# Minibinder contacts with ALG13

The target was ALG13 from leotiomyceta, a UDP-N-acetylglucosamine transferase subunit involved in N-linked glycosylation. All structures and binding outcomes here were predicted by computer, and none was measured.

Target sequence: MSVENVRAKRLCFVTIGATASFDALIKEALSDPFLEALRDAGFSDLLLQHGKEGGKIFEDFRRRNATASERVCGVSIEGFDSNKAGLGQEMRAVKGENGTAEGVVISHAGSGSILDALRIAVPLIVVPNPDLLDNHQVELAEELSNQGYVVHGRLSDLPSAIRQSEANRASQKSWPPVNSGEDPSGRGLAGVMDDEMGFVD

Starting minibinder: MTRYERAIRTLFLFFAKNEDKLLEFFKELFGEEKYEKAKKLYKKARKDGSISDDEIFEIFLKFID

Folding the sequences together gives this model.
């Protein structure tokens, strides 16, 4: 583990999910205004799960920036297609272990990704995908945001979502920590249900 | 309830407006292996038309921890 990991690095993890392309989110996450907002809020790293179809956008971005430093707008950027083991490791990296500080997850409005972030207890920005013809994603993001569980991120102004997420994180000092005696890795709620549901069938 | 459990309640009530969506949510929440048991429990609880979505969620709350 390098000395840089001890210097309180902060990770922004962006995921588009596994089932649909979300080119607009990929493009916004790689935009100068967004990267500048990350830098200004103290983030050092961006990790982008872009899916198979988004890989070309990410590689074109890499090519445009290949002759500059390894960082763009002061942010170290890595990307990947998908992870067949799920995204739990990436979300746990946002928690800020081993000298890193707590970062943020930006996710499409899929319930699986939302559940993962909530279970791990990391800050979450939810961005509905406008290419989907069902407006339930917007309703979901608004409902969770109104109740204080997430920030509803808009593609037109992701920098504002970063600032709002940082403000919410700072004001939640009285937020109870996740139950530290339970590790959500891979088991989740299903294990508890199995123990309790022995006689349901 | 913990903050996580309150968020799960919000998701449950949101998806309960459409049973197909709620069942998809159950797959995410409980995983494929335990989904059929959760579905059967939900269907059994729903047979009593007087039971509210909140009351049904309270049944599942026992299994979250």
């Amino acid at each position: 583990m390098s000395v840089e990991n001890v210097r309180a690095k902060r990770l922004c993890f962006v995921t588009i999910g596994a089932t649909a392309s979300f080119d607009a989110l990929i493009k916004e996450a790689l935009s100068d205004p967004f990267l500048e907002a990350l830098r200004d809020a103290g983030f050092s790293d961006l990790l982008l799960q872009h899916g198979k179809e988004g890989g070309k956008i990410f590689e074109d971005f890499r090519r445009r920036n290949a002759t500059a430093s390894e960082r763009v707008c002061g942010v170290s950027i890595e990307g990947f297609d998908s992870n067949k083991a799920g995204l739990g490791q990436e979300m746990r990296a946002v928690k800020g272990e081993n000298g890193t500080a707590e970062g943020v997850v930006i996710s499409h409005a899929g319930s699986g990704s939302i559940l993962d972030a909530l279970r791990i207890a990391v800050p979450l920005i939810v961005v509905p995908n406008p290419d989907l013809l069902d407006n339930h994603q917007v309703e979901l993001a608004e409902e969770l945001s109104n109740q204080g569980y997430v920030v509803h991120g808009r593609l037109s102004d992701l920098p504002s979502a970063i600032r709002q997420s940082e403000a919410n994180r700072a004001s939640q000092k009285s937020w109870p920590p996740v139950n530290s005696g339970e590790d959500p890795s891979g088991r989740g709620l299903a294990g508890v249900m199995d123990d309790e549901m022995g006689f349901v069938d | 309830m913990t903050r996580y459990e309150r968020a799960i309640r919000t998701l449950f009530l949101f998806f309960a407006k459409n049973e197909d969506k709620l069942l998809e949510f159950f797959k995410e929440l409980f995983g494929e292996e335990k989904y059929e048991k959760a579905k059967k429990l939900y269907k059994k609880a729903r047979k009593d038309g007087s039971i509210s979505d909140d009351e049904i969620f309270e049944i599942f709350l026992k299994f979250i921890d």

The site combined a hydrophobic patch (target Leu115, Leu118, Leu140, Leu144 and Tyr149) with polar neighbours such as Ser111, Arg119 and Glu139. Below, residues numbered above 100 belong to the target and the rest to the 65-residue binder. Each mutant was compared with the template, the best design at that point.

## Helix 1 and its surroundings

Mutant 1 combined Arg3Met, Phe14Asp and Phe63Val. Arg3 had hydrogen-bonded to the Gly148 backbone and rested on Tyr149 and Trp175, Phe14 lay against Glu139 and Leu140, and Phe63 had no lasting target contact. Predicted affinity fell sharply. No reliable pose emerged, possibly in part because Glu139 repelled the aspartate.

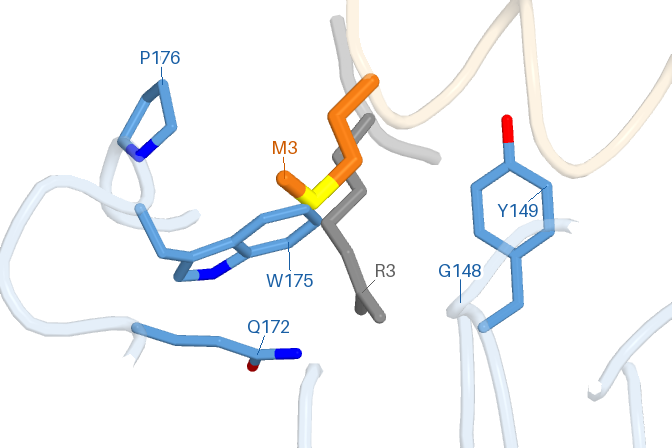
Arg3Met laid onto the template's pose near Gly148, Tyr149 and Trp175, with the old side chain gray, the new orange and target residues blue. Only one of the repeated predictions is pictured each time, with dashes for its possible hydrogen bonds; some don't hold up in repeat predictions, and the text doesn't count them.

Mutant 2 altered the same helix 1 positions with Arg3Asn and Phe14Lys, adding Arg6Lys beside Tyr149 and Leu41Val beside Met197. The set was predicted to diminish binding greatly. Lys6 still met Tyr149, but Asn3 and Lys14 only grazed the target, suggesting that a complementary charge at 14 could not offset the lost packing.

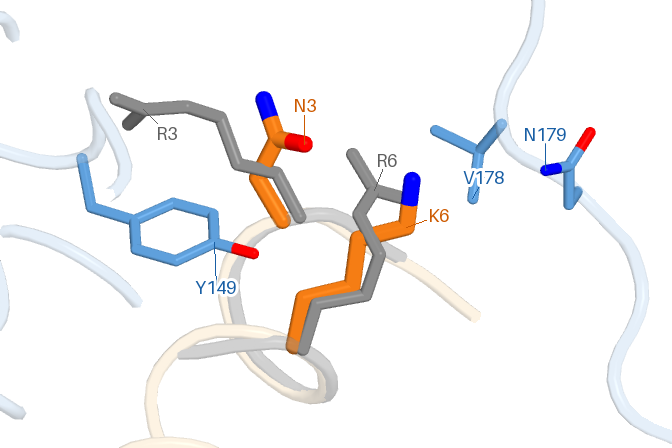
Arg3Asn and Arg6Lys with target Tyr149, Val178 and Asn179.

Mutant 3 carried Tyr4Trp, Lys21Arg, Ala38Ile and Ile64Ser. Tyr4 had lain on Leu118 and Arg119, while Lys21 brushed Asp134 and His136. Predicted affinity fell steeply. Trp4 also reached Leu189 and Arg21 formed salt bridges with Asp134 and Glu139, so the contacts offered little explanation beyond Ala7 leaving Leu118.

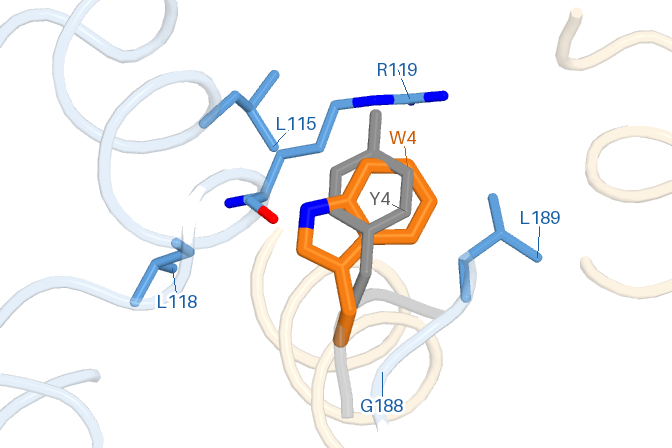
Tyr4Trp with target Leu118, Arg119 and Leu189.

Mutant 4 brought Tyr4Asp, Phe30Arg, Lys40Asn and Leu41Val, replacing the ring on Leu118 and the leucine on Met197. A large fall in predicted affinity followed. The binder sat differently, with Asp4 scarcely touching Leu118 and Arg30 near Arg119, so lost packing and charge repulsion may both have contributed.

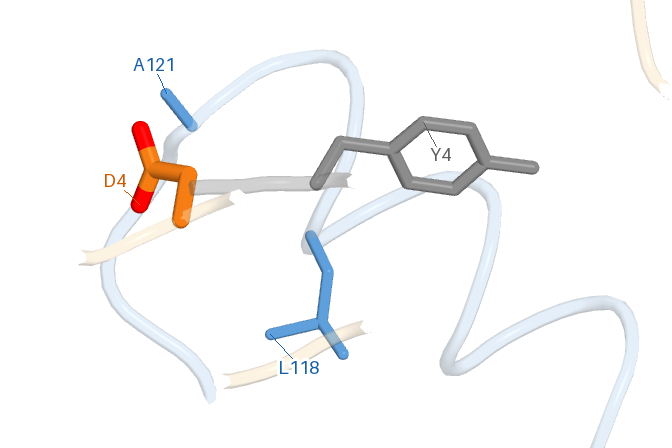
Tyr4Asp with target Leu118 and Ala121.

## Helix 2 and the supporting helices

In mutant 5, Leu29Glu replaced a side chain resting on Leu115, alongside Lys21Ala, Lys44Ser and Phe63Ile at positions with little or no target contact. Predicted affinity fell far below the template's. Glu29 hydrogen-bonded to Ser111 and the Gly112 backbone, but placing a charge against Leu115 was probably costly.

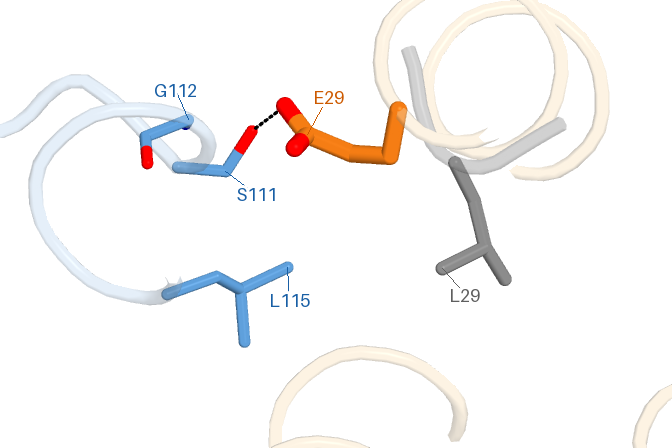
Leu29Glu with target Ser111, Gly112 and Leu115.

Mutant 6, Phe30Leu with Phe63Leu, changed two residues without stable target contacts. The pair was predicted to diminish binding. Neither leucine engaged the target and Ala7 slipped off Leu118, so the rings may have supported the binder's own fold.

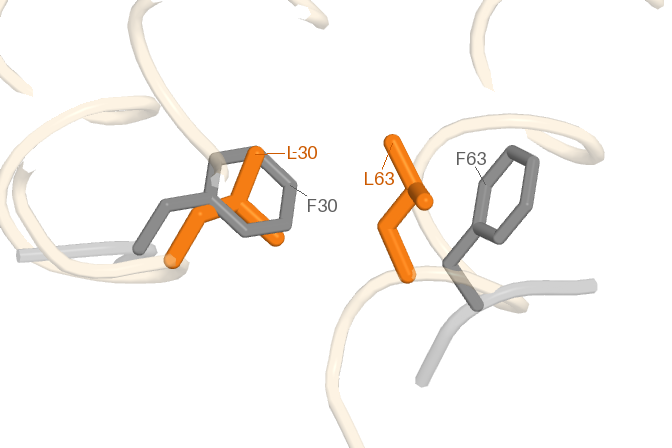
Phe63Leu and Phe30Leu, with no target residue near enough to draw.

Mutant 7 combined Arg3Pro, Phe25Trp, Leu41Ile and Phe60Leu. Arg3 had bonded to Gly148, Phe25 touched Leu115, and Leu41 touched Met197. Predicted affinity fell heavily. Trp25 hydrogen-bonded to Ser111, but all three earlier contacts vanished, and Ile8 also left Leu115. Poorer coverage of the hydrophobic patch was a likely cause.

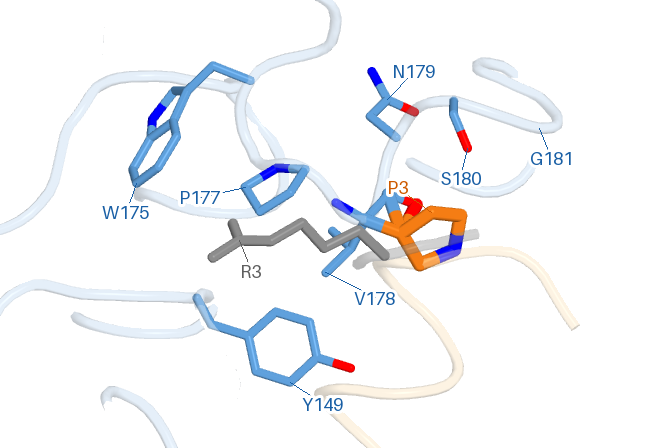
Arg3Pro with target Tyr149, Trp175, Ser180 and Gly181.

Mutant 8 made Leu29Met at the Leu115 contact and Leu41Gly at the Met197 contact, plus Phe63Val. These were predicted to diminish binding severely. The binder could not be placed reliably, perhaps because a glycine in helix 3 and a smaller residue at 63 loosened its fold.

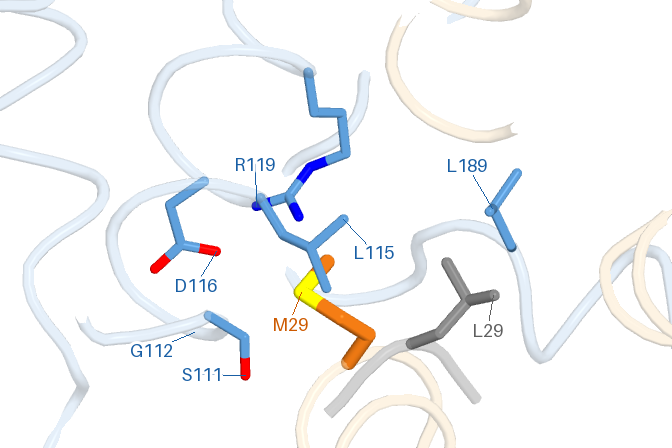
Leu29Met laid onto the template's pose near target Leu115 and Arg119.

## The Tyr149 and Ser111 edges

Mutant 9 introduced Arg3Tyr at the Gly148 hydrogen bond, with Ile8Phe and Leu29Thr at two Leu115 contacts. Predicted affinity fell. Tyr3 gained Leu118 but lost the bond, while Phe8 and Thr29 stayed on Leu115. The altered bulk may have caused the shift that pulled Ala7 from Leu118.

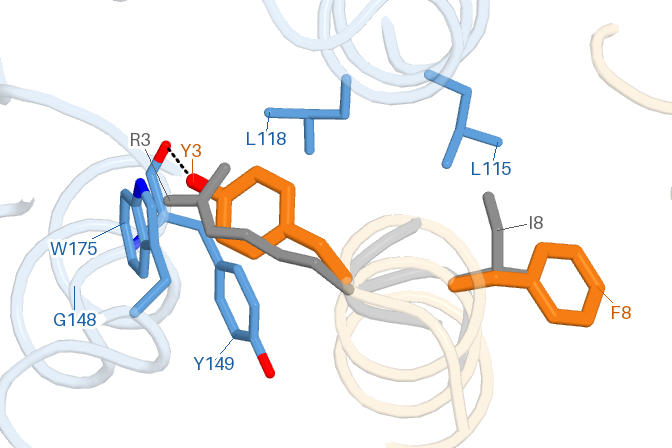
Arg3Tyr and Ile8Phe with target Leu115, Leu118, Tyr149 and Trp175.

Mutant 10 paired Arg3Trp, again at the Gly148 bond, with Asp65Ile, which removed a negative charge near Glu182. Predicted affinity was essentially unchanged, and the template stayed. Trp3 lay on Leu118 and Tyr149, and the backbones of residues 28 and 29 bonded to Arg119, perhaps balancing the loss of the Gly148 bond and Ile8's contact with Leu115.

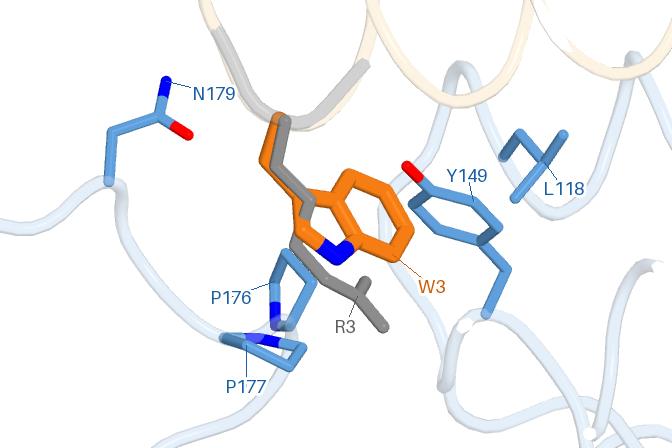
Arg3Trp with target Leu118 and Tyr149.

Mutant 11 carried Phe15Tyr and Glu28Asp, where the old residues had touched Ser111 and Gly112 respectively. The pair was predicted to boost binding, and this became the template. Tyr15 remained on Ser111, while Asp28 hydrogen-bonded to Ser111 and the Gly112 backbone. The shorter carboxylate probably suited the start of this target helix, though neither change was tested alone.

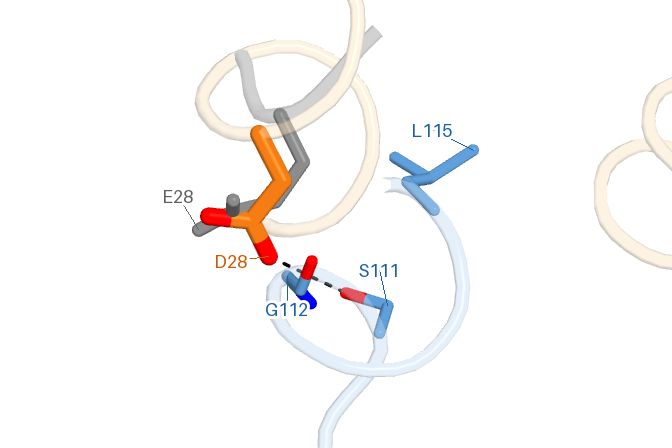
Glu28Asp with target Ser111, Gly112 and Leu115.

Mutant 12 comprised Thr2His, Tyr4Lys, Arg6Ile and Tyr15Leu. Tyr4 had held Leu118 and Arg119, Arg6 touched Tyr149, and Tyr15 touched Ser111. Predicted affinity fell a long way. The replacements kept those partners, but Asp28 lost both hydrogen bonds and Leu11 left Leu144, suggesting that the tyrosines had helped set the binder's angle.

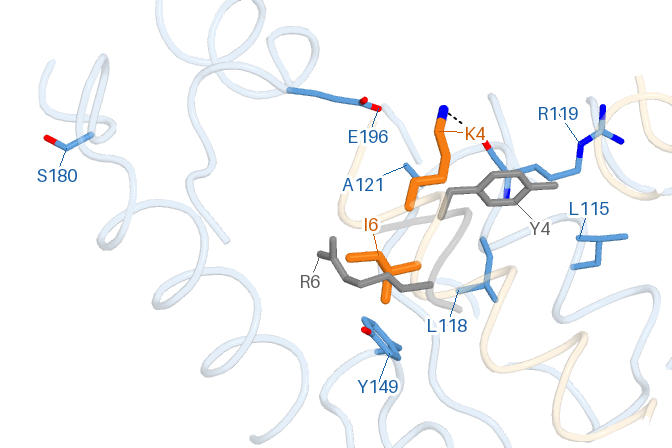
Tyr4Lys and Arg6Ile with target Leu118, Arg119 and Tyr149.

## Helix 1 along the hydrophobic patch

Mutant 13 joined Leu11Met to Glu55Gln and Ile59Leu. Only Leu11 had steadily touched the target, at Leu115, Leu140 and Leu144. Predicted affinity rose, and all three changes were carried forward. Met11 exchanged Leu140 for Ser111 and Ile114, while Leu59 grazed Val192. The flexible methionine may have fitted the patch better, although its share was not isolated.

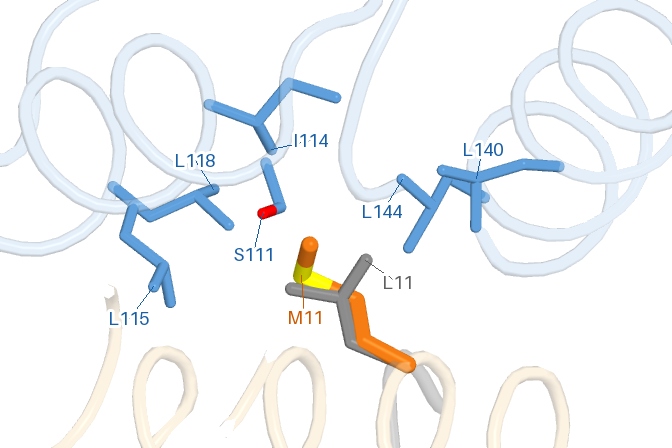
Leu11Met with target Ser111, Ile114, Leu115, Leu140 and Leu144.

Mutant 14 combined Arg3Met with Ile51Glu, in a loop lacking target contacts. In this template, Arg3 bonded to the backbones of Gly148 and Tyr149. Predicted affinity held about level, and the template was kept. Met3 rested on Tyr149 and Trp175 without those bonds, implying that they were dispensable.

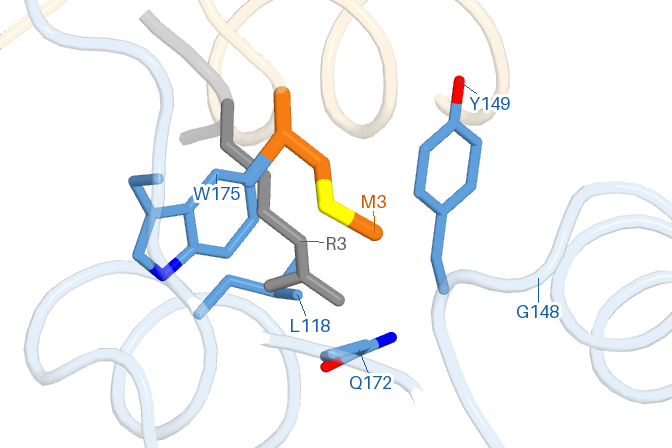
Arg3Met with target Gly148, Tyr149 and Trp175.

Mutant 15 brought Ala7Tyr, Ile8Val, Arg46Lys and the reversion Gln55Glu. Ala7 had touched Leu118 and Tyr149, Ile8 lay on Leu115, and the other two had no steady partner. The changes were predicted to boost binding and entered the template. Tyr7 extended to Leu144, Gln147 and Val150, hydrogen-bonding to the backbones of Leu144, Tyr149 and Val150. Filling this space plausibly outweighed Val8's lighter contact and Arg3's lost bonds, though the four changes were only tested together.

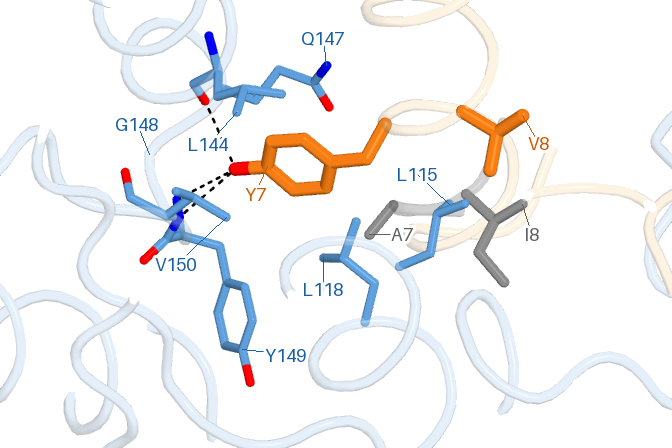
Ala7Tyr and Ile8Val with target Leu115, Leu118, Leu144, Tyr149 and Val150.

Mutant 16 carried Arg3Lys, Tyr4Trp, Tyr15Gln and Lys62Glu. Arg3 had touched Tyr149, Tyr4 bonded to Arg119, Tyr15 lay on Ser111, and Lys62 brushed Arg187. The fall in predicted affinity was large. Gln15 bonded to His136 instead, Lys3 and Glu62 disengaged, and Trp4 lacked the Arg119 bond. Tyr7 also lost its Leu144 bond, so helix 1 was probably seated less well.

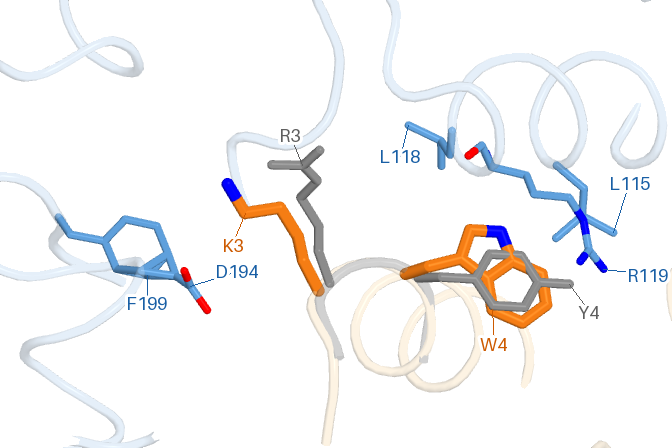
Arg3Lys and Tyr4Trp with target Leu115, Leu118 and Arg119.

Mutant 17 made Tyr7Pro, Thr10Val and Phe14His. Tyr7 had bonded to the target's backbone, Thr10 to Gln147, and Phe14 covered His136, Glu139 and Leu140. Predicted affinity fell. His14 kept its neighbours and bonded to the His136 backbone, but Pro7 reached only Leu118 and Tyr149, and Val10 lost Gln147. Removing two hydroxyls probably hurt, and proline may have strained the helix.

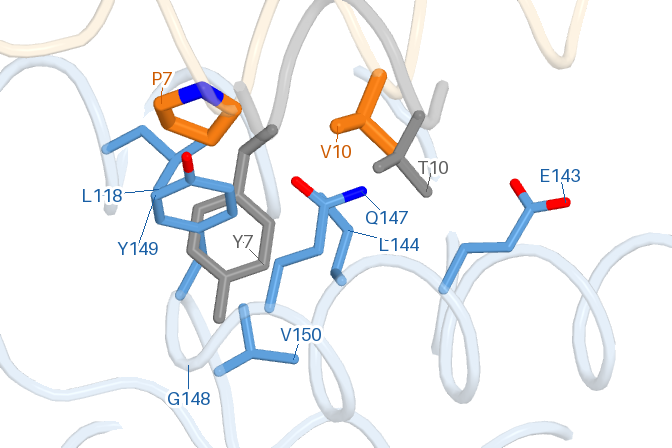
Tyr7Pro and Thr10Val with target Leu118, Leu144, Gln147 and Tyr149.

## The whole interface

Mutant 15 was the best design, with a confidently modelled interface and predicted affinity far above the start. It retained Ala7Tyr, Ile8Val, Leu11Met, Phe15Tyr, Glu28Asp, Arg46Lys and Ile59Leu.

Final sequence: MTRYERYVRTMFLFYAKNEDKLLEFFKDLFGEEKYEKAKKLYKKAKKDGSISDDEIFELFLKFID

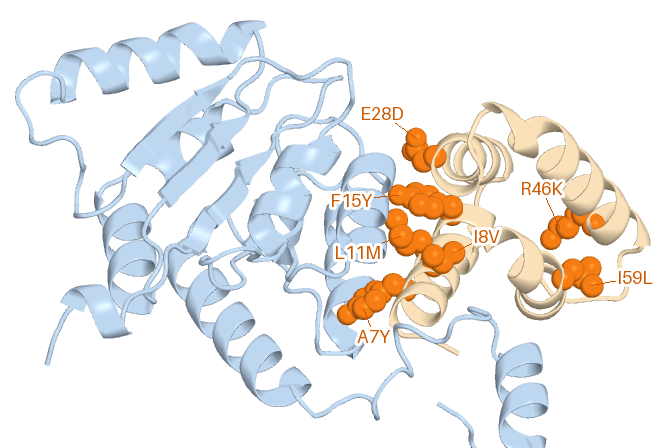
The final complex, with the target pale blue, the binder pale orange and side chains differing from the start as orange spheres.

The predictions favored a helix 1 that combined hydrophobic packing with hydrogen bonds: Tyr4 on Leu118 and Arg119, Tyr7 reaching the backbone around Tyr149, Thr10 at Gln147, flexible Met11 on Ile114 and Leu115, Phe14 over Leu140, and Tyr15 on Ser111. In helix 2 they favored a short acid at 28 facing Ser111 and Gly112, with nonpolar Phe25 and Leu29 covering Leu115. Lys17 and Lys21 added salt bridges to Glu139 and Asp134, while position 3 tolerated methionine or tryptophan.

Since every mutant carried several changes, what to avoid remained an inference. The predictions disfavored designs that replaced Tyr4, put a charge at 14 or 29, removed the ring at 15, introduced proline or glycine into helices, or altered Leu41 or Phe63, which may have supported the fold.